# Designing a minibinder for a ChrR-like cupin

The target is a ChrR-like cupin domain-containing protein from Micromonosporaceae: MDRLTMLDSAEIDRLPWWPVPGCPGVAAKDLWSAGDQHDALISYRPGCCTPGRPHLTAHQHIWVVAGSAMIAGRTAAAGSYLHVPPRTAHPITAGPQGCLLLQIHRPLPHGGEHPPTLG

The starting binder has 79 residues in three helices: GREEKLRKLKEVERTLEGEIRELEEDLRKAREEDRDNIKLFIAVLKWMLELIRGAIRRLERGEPGSEEEAEAYIRLAIL

Structure prediction before any mutation:
Amino acid sequence: MDRLTMLDSAEIDRLPWWPVPGCPGVAAKDLWSAGDQHDALISYRPGCCTPGRPHLTAHQHIWVVAGSAMIAGRTAAAGSYLHVPPRTAHPITAGPQGCLLLQIHRPLPHGGEHPPTLG
Amino acid sequence: GREEKLRKLKEVERTLEGEIRELEEDLRKAREEDRDNIKLFIAVLKWMLELIRGAIRRLERGEPGSEEEAEAYIRLAIL
């Protein structure tokens, strides 16, 4: 049975940051998970980056919570949303004030690929 | 605990292995303009896989700091 999960800002502030290996100045904070689904905040110091490697079997959704970032060649300010389909690279470089992103990671169902309906 | 982290690392290992195989297949079929990016991401995934395998070994041995290391590498792989 799924239950409502709510974290207020004080509760979120108390959760730990985990440094991202190989990405200096980038850290993650886990908000929620169920199985291989995962929601996290990702904090970037100014100018810091991640390679945006494609996830071959997952969708990701990204909201810019604070600051700004260049994502896949476009500038995204706070309030921006993007959907990252499977197999899609999305390199990220934080803007001059850094950024905070909400990352929502949703793997495809195991064995559930369907052919296109239009052929 | 340690057993939970080990299970998560092994799941990440399997996912990375499958993703590398898929990208290597994609590379064989790729258009010229796509090949360099596919090669780059194969290299990134292989680098991550090496880190994950090392973390698994250290966690299985019970080395100092291996549990914290495991958490960091799990996060890297999802990013």

The site spans target strands and the loops beside them. Binder helix 1 lies against target Arg53, Leu56 and Arg87, and helix 2 meets the loops around target Gly22, Pro54 and Ala89. Helix 3 passes target Trp18 and Pro21, bringing the binder's C-terminus to the strands that carry target His38, Ile42 and Gln60.

All structures and binding outcomes here are computed, and none has been checked by experiment.

## 1. Leu76→Trp

In the starting design, Leu76 on helix 3 touches target Pro21. The mutant is predicted to bind better and becomes the best design so far. Trp76 reaches target Trp18 and Val20 as well as Pro21, and the pose shifts. The broad indole ring probably covers this hydrophobic loop more fully than leucine can.

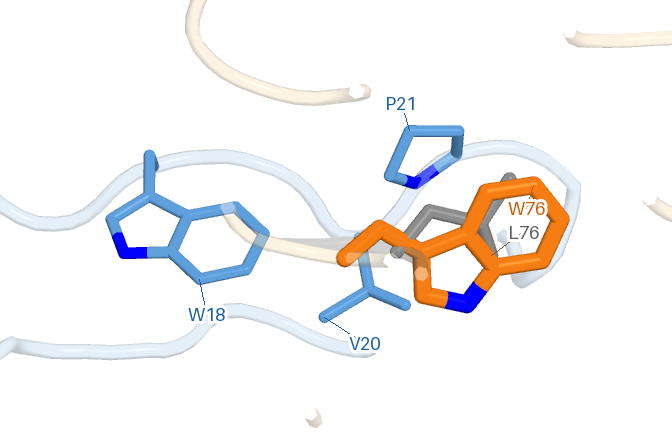
Leu76→Trp, with the old side chain in gray, the new one in orange, and target Trp18, Val20 and Pro21 in blue. Throughout, dashed lines are the polar contacts of just the one model drawn; some don't hold up in repeat predictions, and the text doesn't count them.

## 2. Trp76→Met

The new tryptophan, lying against target Trp18, Val20 and Pro21, gives way to methionine. Predicted binding is far worse, so Trp76 stays. Met76 misses target Trp18, and binder Leu79 loses backbone hydrogen bonds to target Gln60 and Gln103. A flexible hydrophobic chain seems a poor replacement for the ring.

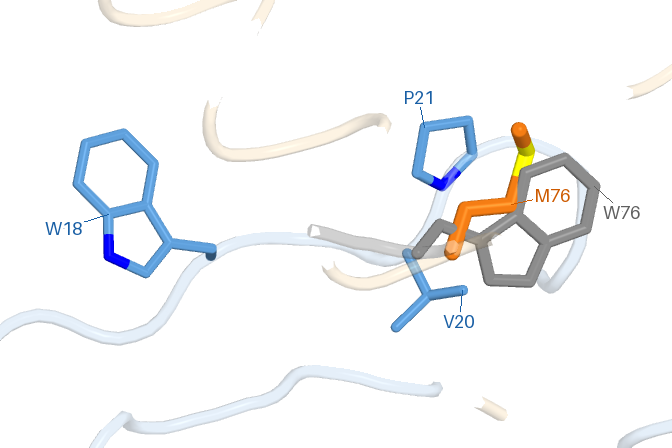
Trp76→Met beside target Trp18, Val20 and Pro21.

## 3. Arg75→Trp/Leu79→Glu

Arg75 on helix 3 touches target Trp18 and forms a salt bridge with Asp30. The binder's terminal Leu79 nestles among target Trp18, Val20, Ala28 and Ile42. This pair is predicted to bind far worse.

Trp75 meets target Ala28 and Asp30 without a salt bridge. Glu79 hydrogen-bonds to target Gln103 but loses leucine's hydrophobic contacts. Placing a charge in that pocket is a plausible cost, though neither substitution is tested alone.

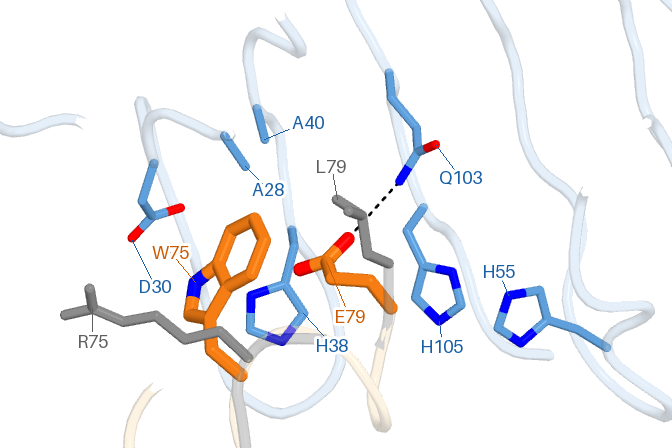
Arg75→Trp/Leu79→Glu among target Ala28, Asp30, His38, His55 and Gln103.

## 4. Glu19→Tyr/Tyr73→Ile

Glu19 on helix 1 pairs with target Arg53 and touches Leu56, while Tyr73 on helix 3 rests on target Pro21. The prediction is for much worse binding. Tyr19 trades the salt bridge for contacts with target Pro116 and Thr117, and Ile73 still touches Pro21. Binder Leu79 loses contact with target Val20 and Ala28, so a less snug C-terminus may contribute. Either substitution could be responsible.

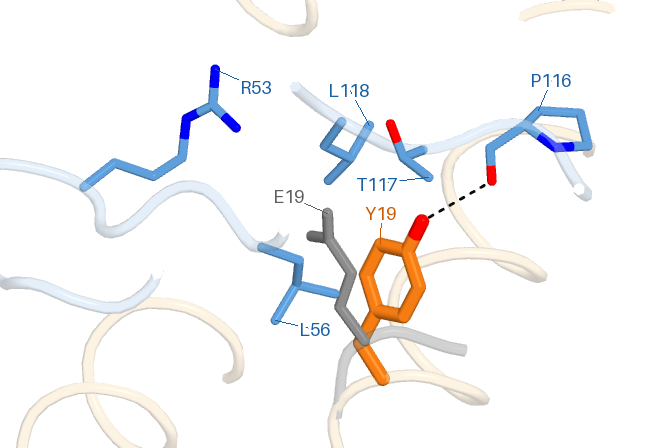
Glu19→Tyr with target Arg53, Leu56, Pro116 and Thr117.

## 5. Phe41→Asn

Phe41 on helix 2 lies across target Pro54, Arg87, Thr88 and Ala89. With asparagine the design is predicted to bind better, and Asn41 joins Trp76 in the best design so far. It keeps the contact with target Pro54 and hydrogen-bonds to the backbone of Arg87 and Ala89. The small amide likely satisfies polar backbone groups that a phenyl ring can only cover.

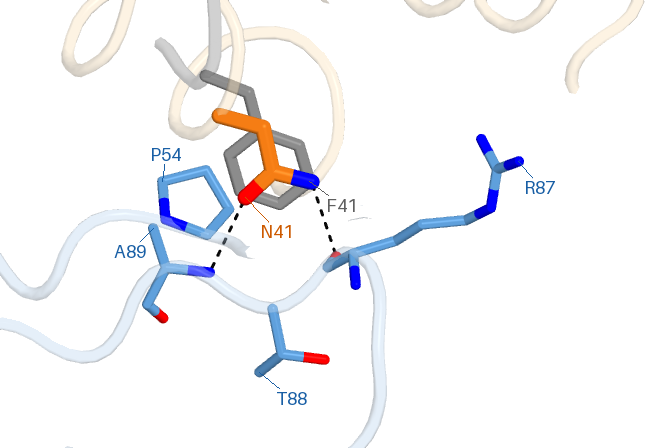
Phe41→Asn against target Pro54, Arg87, Thr88 and Ala89.

## 6. Glu22→Asp

On helix 1, Glu22 touches target Leu56 and makes a salt bridge with Arg87. Predicted binding is about the same, and Glu22 is retained. Aspartate preserves both interactions, suggesting that either length of acid can serve.

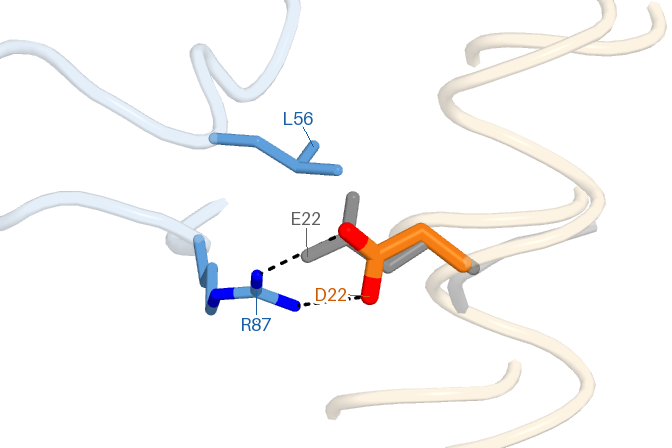
Glu22→Asp near target Leu56 and Arg87.

## 7. Arg75→Lys

In the best design so far, Arg75 leans on target Trp18 but no longer pairs with Asp30. Lysine leaves predicted binding essentially unchanged and is not adopted. It touches target Trp18 and restores the Asp30 salt bridge, which therefore appears to add little.

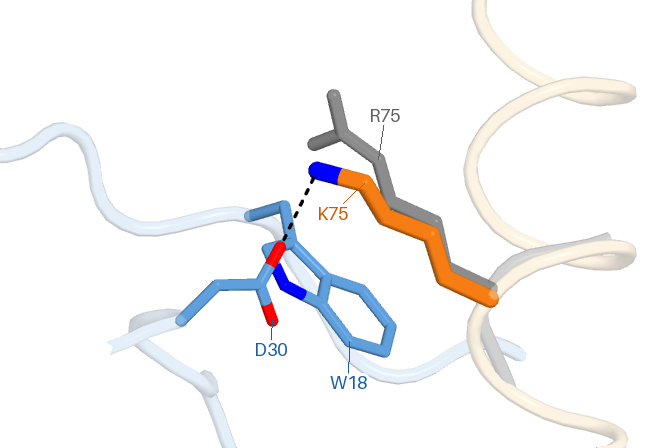
Arg75→Lys with target Trp18 and Asp30.

## 8. Glu22→Gln/Leu79→Asn

Binder Glu22 pairs with target Arg87 beside Leu56, and binder Leu79 sits against target Trp18, Ala28 and Ile42. The mutant is predicted to bind far worse. Gln22 keeps its contact with target Leu56 but loses the salt bridge. Asn79 hydrogen-bonds to target His55, Gln60 and Gln103 without the hydrophobic packing. Either loss could matter, and the polar contacts apparently do not compensate.

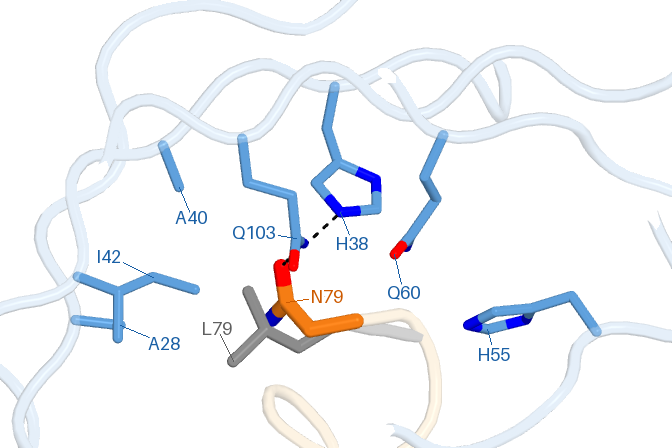
Leu79→Asn among target Ala28, Ile42, His55, Gln60 and Gln103.

## 9. Leu23→Val

Leu23 on helix 1 contacts target Leu56. Shortening it to valine makes little difference to predicted binding, so leucine remains. Val23 still reaches target Leu56, and a smaller hydrophobic group seems sufficient here.

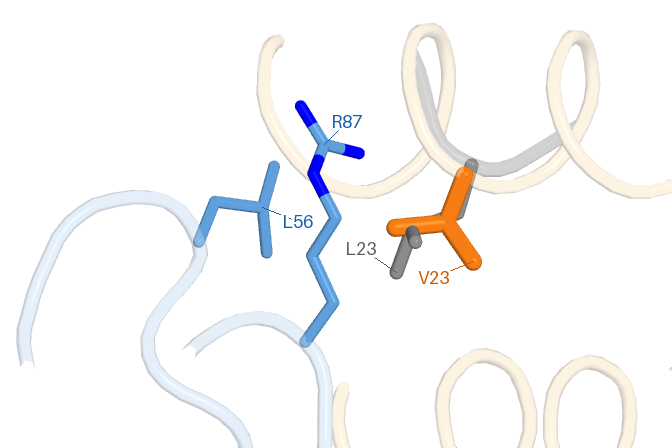
Leu23→Val beside target Leu56 and Arg87.

## 10. Glu19→Asp

Binder Glu19 has a salt bridge to target Arg53 and a contact with Leu56. The mutant is predicted to bind about as well and is not carried forward. Asp19 keeps the Leu56 contact but loses the bridge. That pairing may be dispensable, or offset by other changes, such as binder Val44 meeting target Arg53.

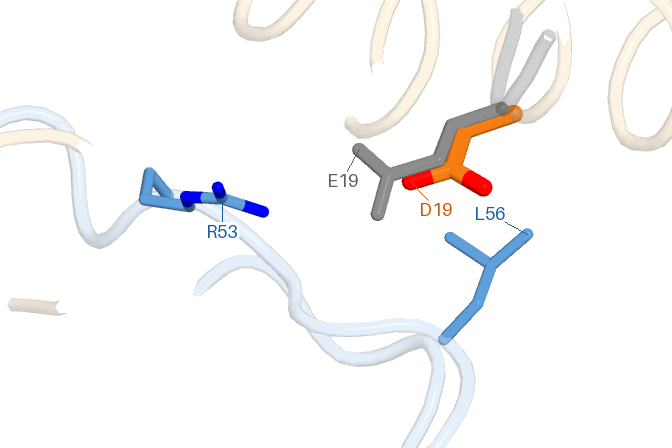
Glu19→Asp near target Arg53 and Leu56.

## 11. Glu22→Phe/Arg75→Glu

Binder Glu22 is the partner of target Arg87, and binder Arg75 rests on target Trp18. Together, the substitutions are predicted to worsen binding. Phe22 lies against target Leu56 and Arg87 with no charge pairing, while Glu75 keeps the Trp18 contact but brings a negative charge near target Asp30. Lost attraction, added repulsion or both could explain the result.

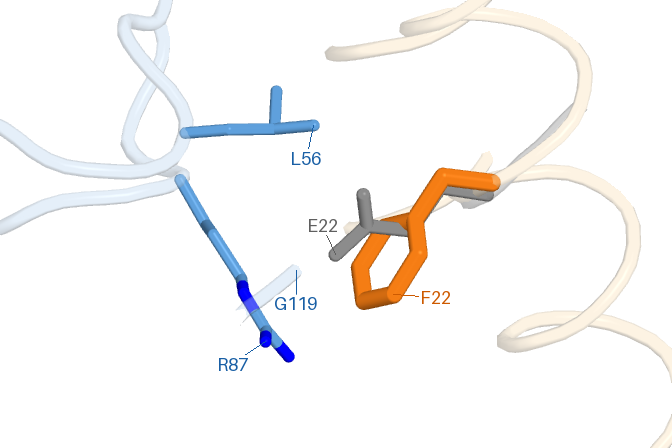
Glu22→Phe with target Leu56, Arg87 and Gly119.

## 12. Leu40→His

Leu40 on helix 2 touches target Ala89 and Pro91. Predicted binding holds roughly level, and the best design so far keeps leucine. His40 only grazes those residues, which suggests that close packing here is not essential, although contacts gained elsewhere may mask a cost.

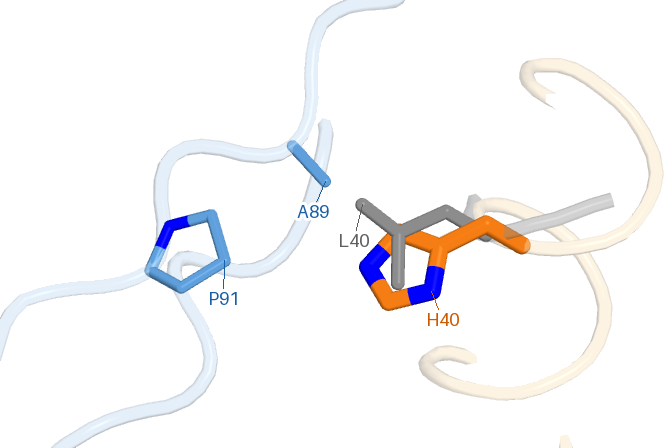
Leu40→His beside target Ala89 and Pro91.

## 13. Leu23→Gln/Leu79→Phe

Binder Leu23 meets target Leu56, while binder Leu79 occupies the pocket formed by target Trp18, Ala28 and Ile42. Binding is predicted to be much worse. Gln23 leaves target Leu56 and just brushes Arg87. Phe79 retains target Trp18 but exchanges Ala28 and Ile42 for His38 and Ala40. The ring may fit the pocket poorly, but its effect cannot be separated from that of Gln23.

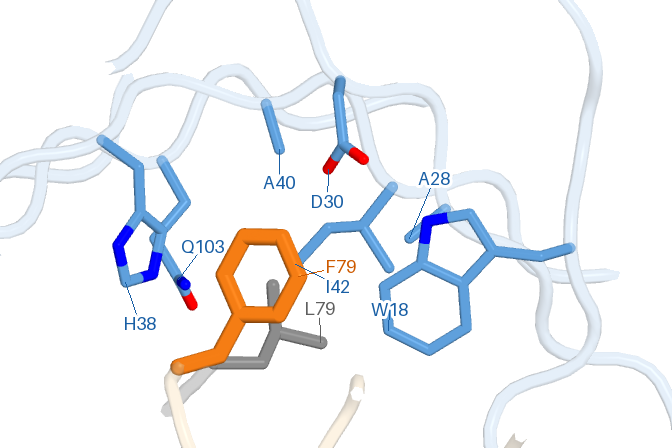
Leu79→Phe among target Trp18, Ala28, His38, Ala40 and Ile42.

## 14. Glu22→Leu/Asn41→Tyr

Both binder residues engage target Arg87: Glu22 pairs with its charge, and Asn41 bonds to its backbone and that of Ala89. This mutant is predicted to bind far worse. Leu22 touches target Leu56 and Tyr41 covers target Pro54 and Ala89, but the polar interactions are gone. The combined loss probably loosens the hold on this loop.

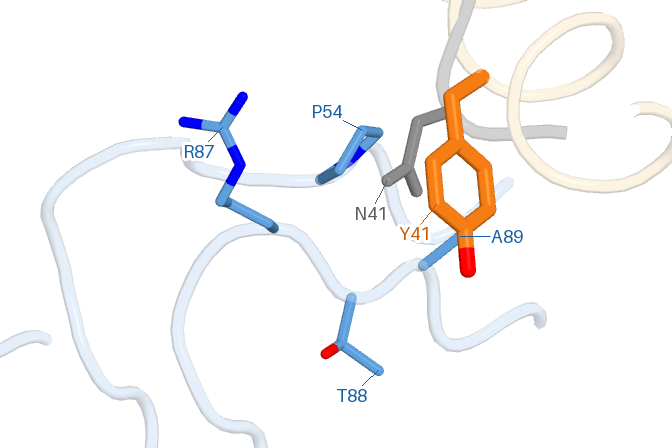
Asn41→Tyr against target Pro54, Arg87, Thr88 and Ala89.

## 15. Asn37→Trp

Asn37 on helix 2 has no consistent contact with the target. With tryptophan, the design is predicted to bind worse. Trp37 nevertheless hydrogen-bonds to the backbone of target Arg87 and touches Thr88, so the contacts do not explain the decline.

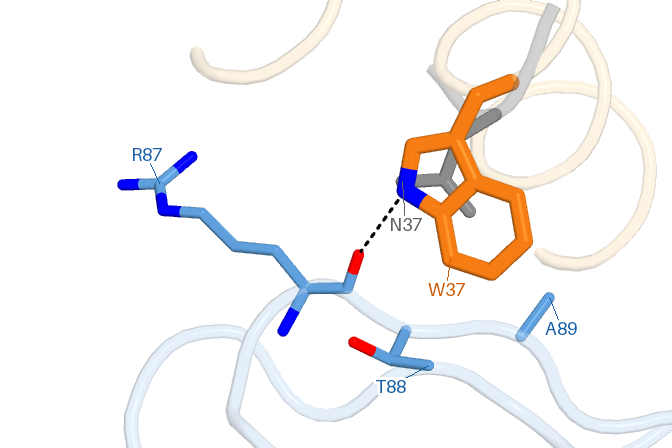
Asn37→Trp near target Arg87, Thr88 and Ala89.

## 16. Leu45→Ile

Leu45 on helix 2 sits against target Arg53 and Pro54. Its isomer gives comparable predicted binding, and Leu45 stays. Ile45 touches only Pro54, so a similarly sized aliphatic group appears adequate even without the Arg53 contact.

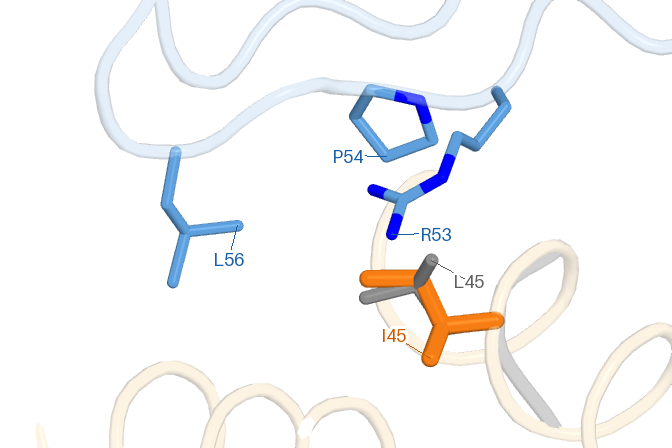
Leu45→Ile with target Arg53, Pro54 and Leu56.

## 17. Leu45→Tyr

The same leucine, in contact with target Arg53 and Pro54, now becomes tyrosine. Far worse binding is predicted. Tyr45 keeps both contacts and adds a hydrogen bond to the backbone of target Pro54. Nothing in these contacts accounts for the drop, though the ring may be too bulky for the space.

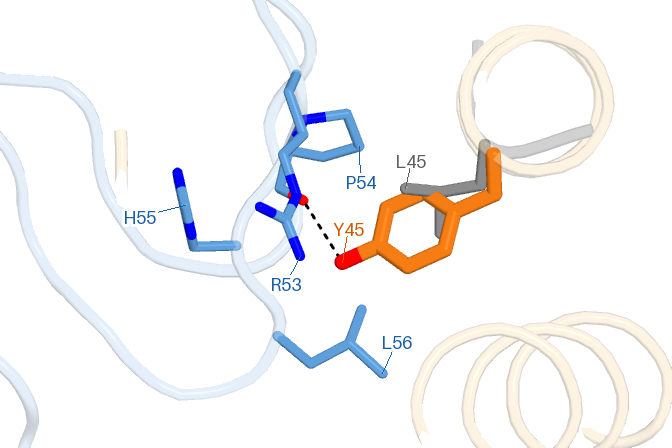
Leu45→Tyr beside target Arg53, Pro54, His55 and Leu56.

## 18. Ile52→Thr/Ile78→Arg

Ile52 on helix 2 makes no lasting target contact. Ile78 on helix 3 touches target His38 and hydrogen-bonds to it through its own backbone. The pair is predicted to bind better, and both substitutions are kept.

Thr52 still does not engage the target, Arg78 lies against target His38 without the hydrogen bond, and binder Arg75 regains its salt bridge to target Asp30. That bridge also returns in mutants that do not improve, so the gain has no clear explanation and cannot be assigned to either substitution.

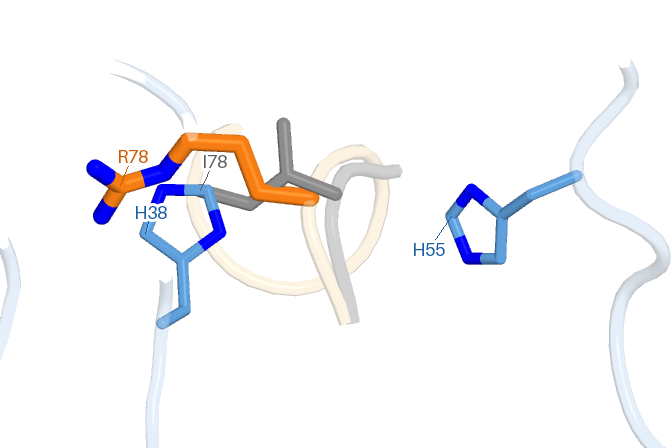
Ile78→Arg near target His38 and His55.

## The final design

The best design overall carries Phe41→Asn/Ile52→Thr/Leu76→Trp/Ile78→Arg and is predicted to bind far better than the starting design, with a confidently modelled interface.

Its sequence is: GREEKLRKLKEVERTLEGEIRELEEDLRKAREEDRDNIKLNIAVLKWMLELTRGAIRRLERGEPGSEEEAEAYIRWARL

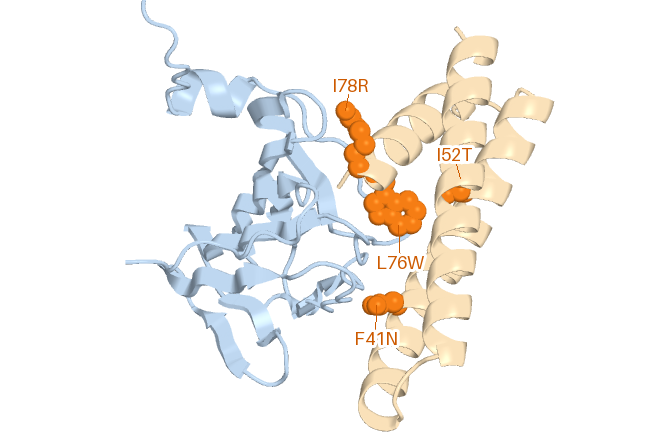
The final complex, with the target in pale blue, the binder in pale orange, and side chains that differ from the start as orange spheres.

## What this target wants from a binder

The predictions most clearly favor tryptophan at binder position 76, spanning target Trp18, Val20 and Pro21, and asparagine at 41, bonding to the backbone of target Arg87 and Ala89. They also favor a terminal Leu79, with its side chain against target Trp18, Ala28 and Ile42 and its backbone bonded to His55, Gln60 and Gln103. Every replacement there fares far worse, although each comes with a second substitution.

Around these anchors, the predictions favor an acid at binder position 22 facing target Arg87, a positive residue at 75 near target Asp30, and aliphatic side chains at 23 and 45. The evidence against other chemistry at 22, 23 and 75 also comes only from double mutants. Thr52 and Arg78 are favored as a pair, while Asp19 and His40 are tolerated.

The predictions argue against methionine at binder position 76, tyrosine at 45 and tryptophan at 37. The last two show that a larger side chain can add contacts and still weaken predicted binding.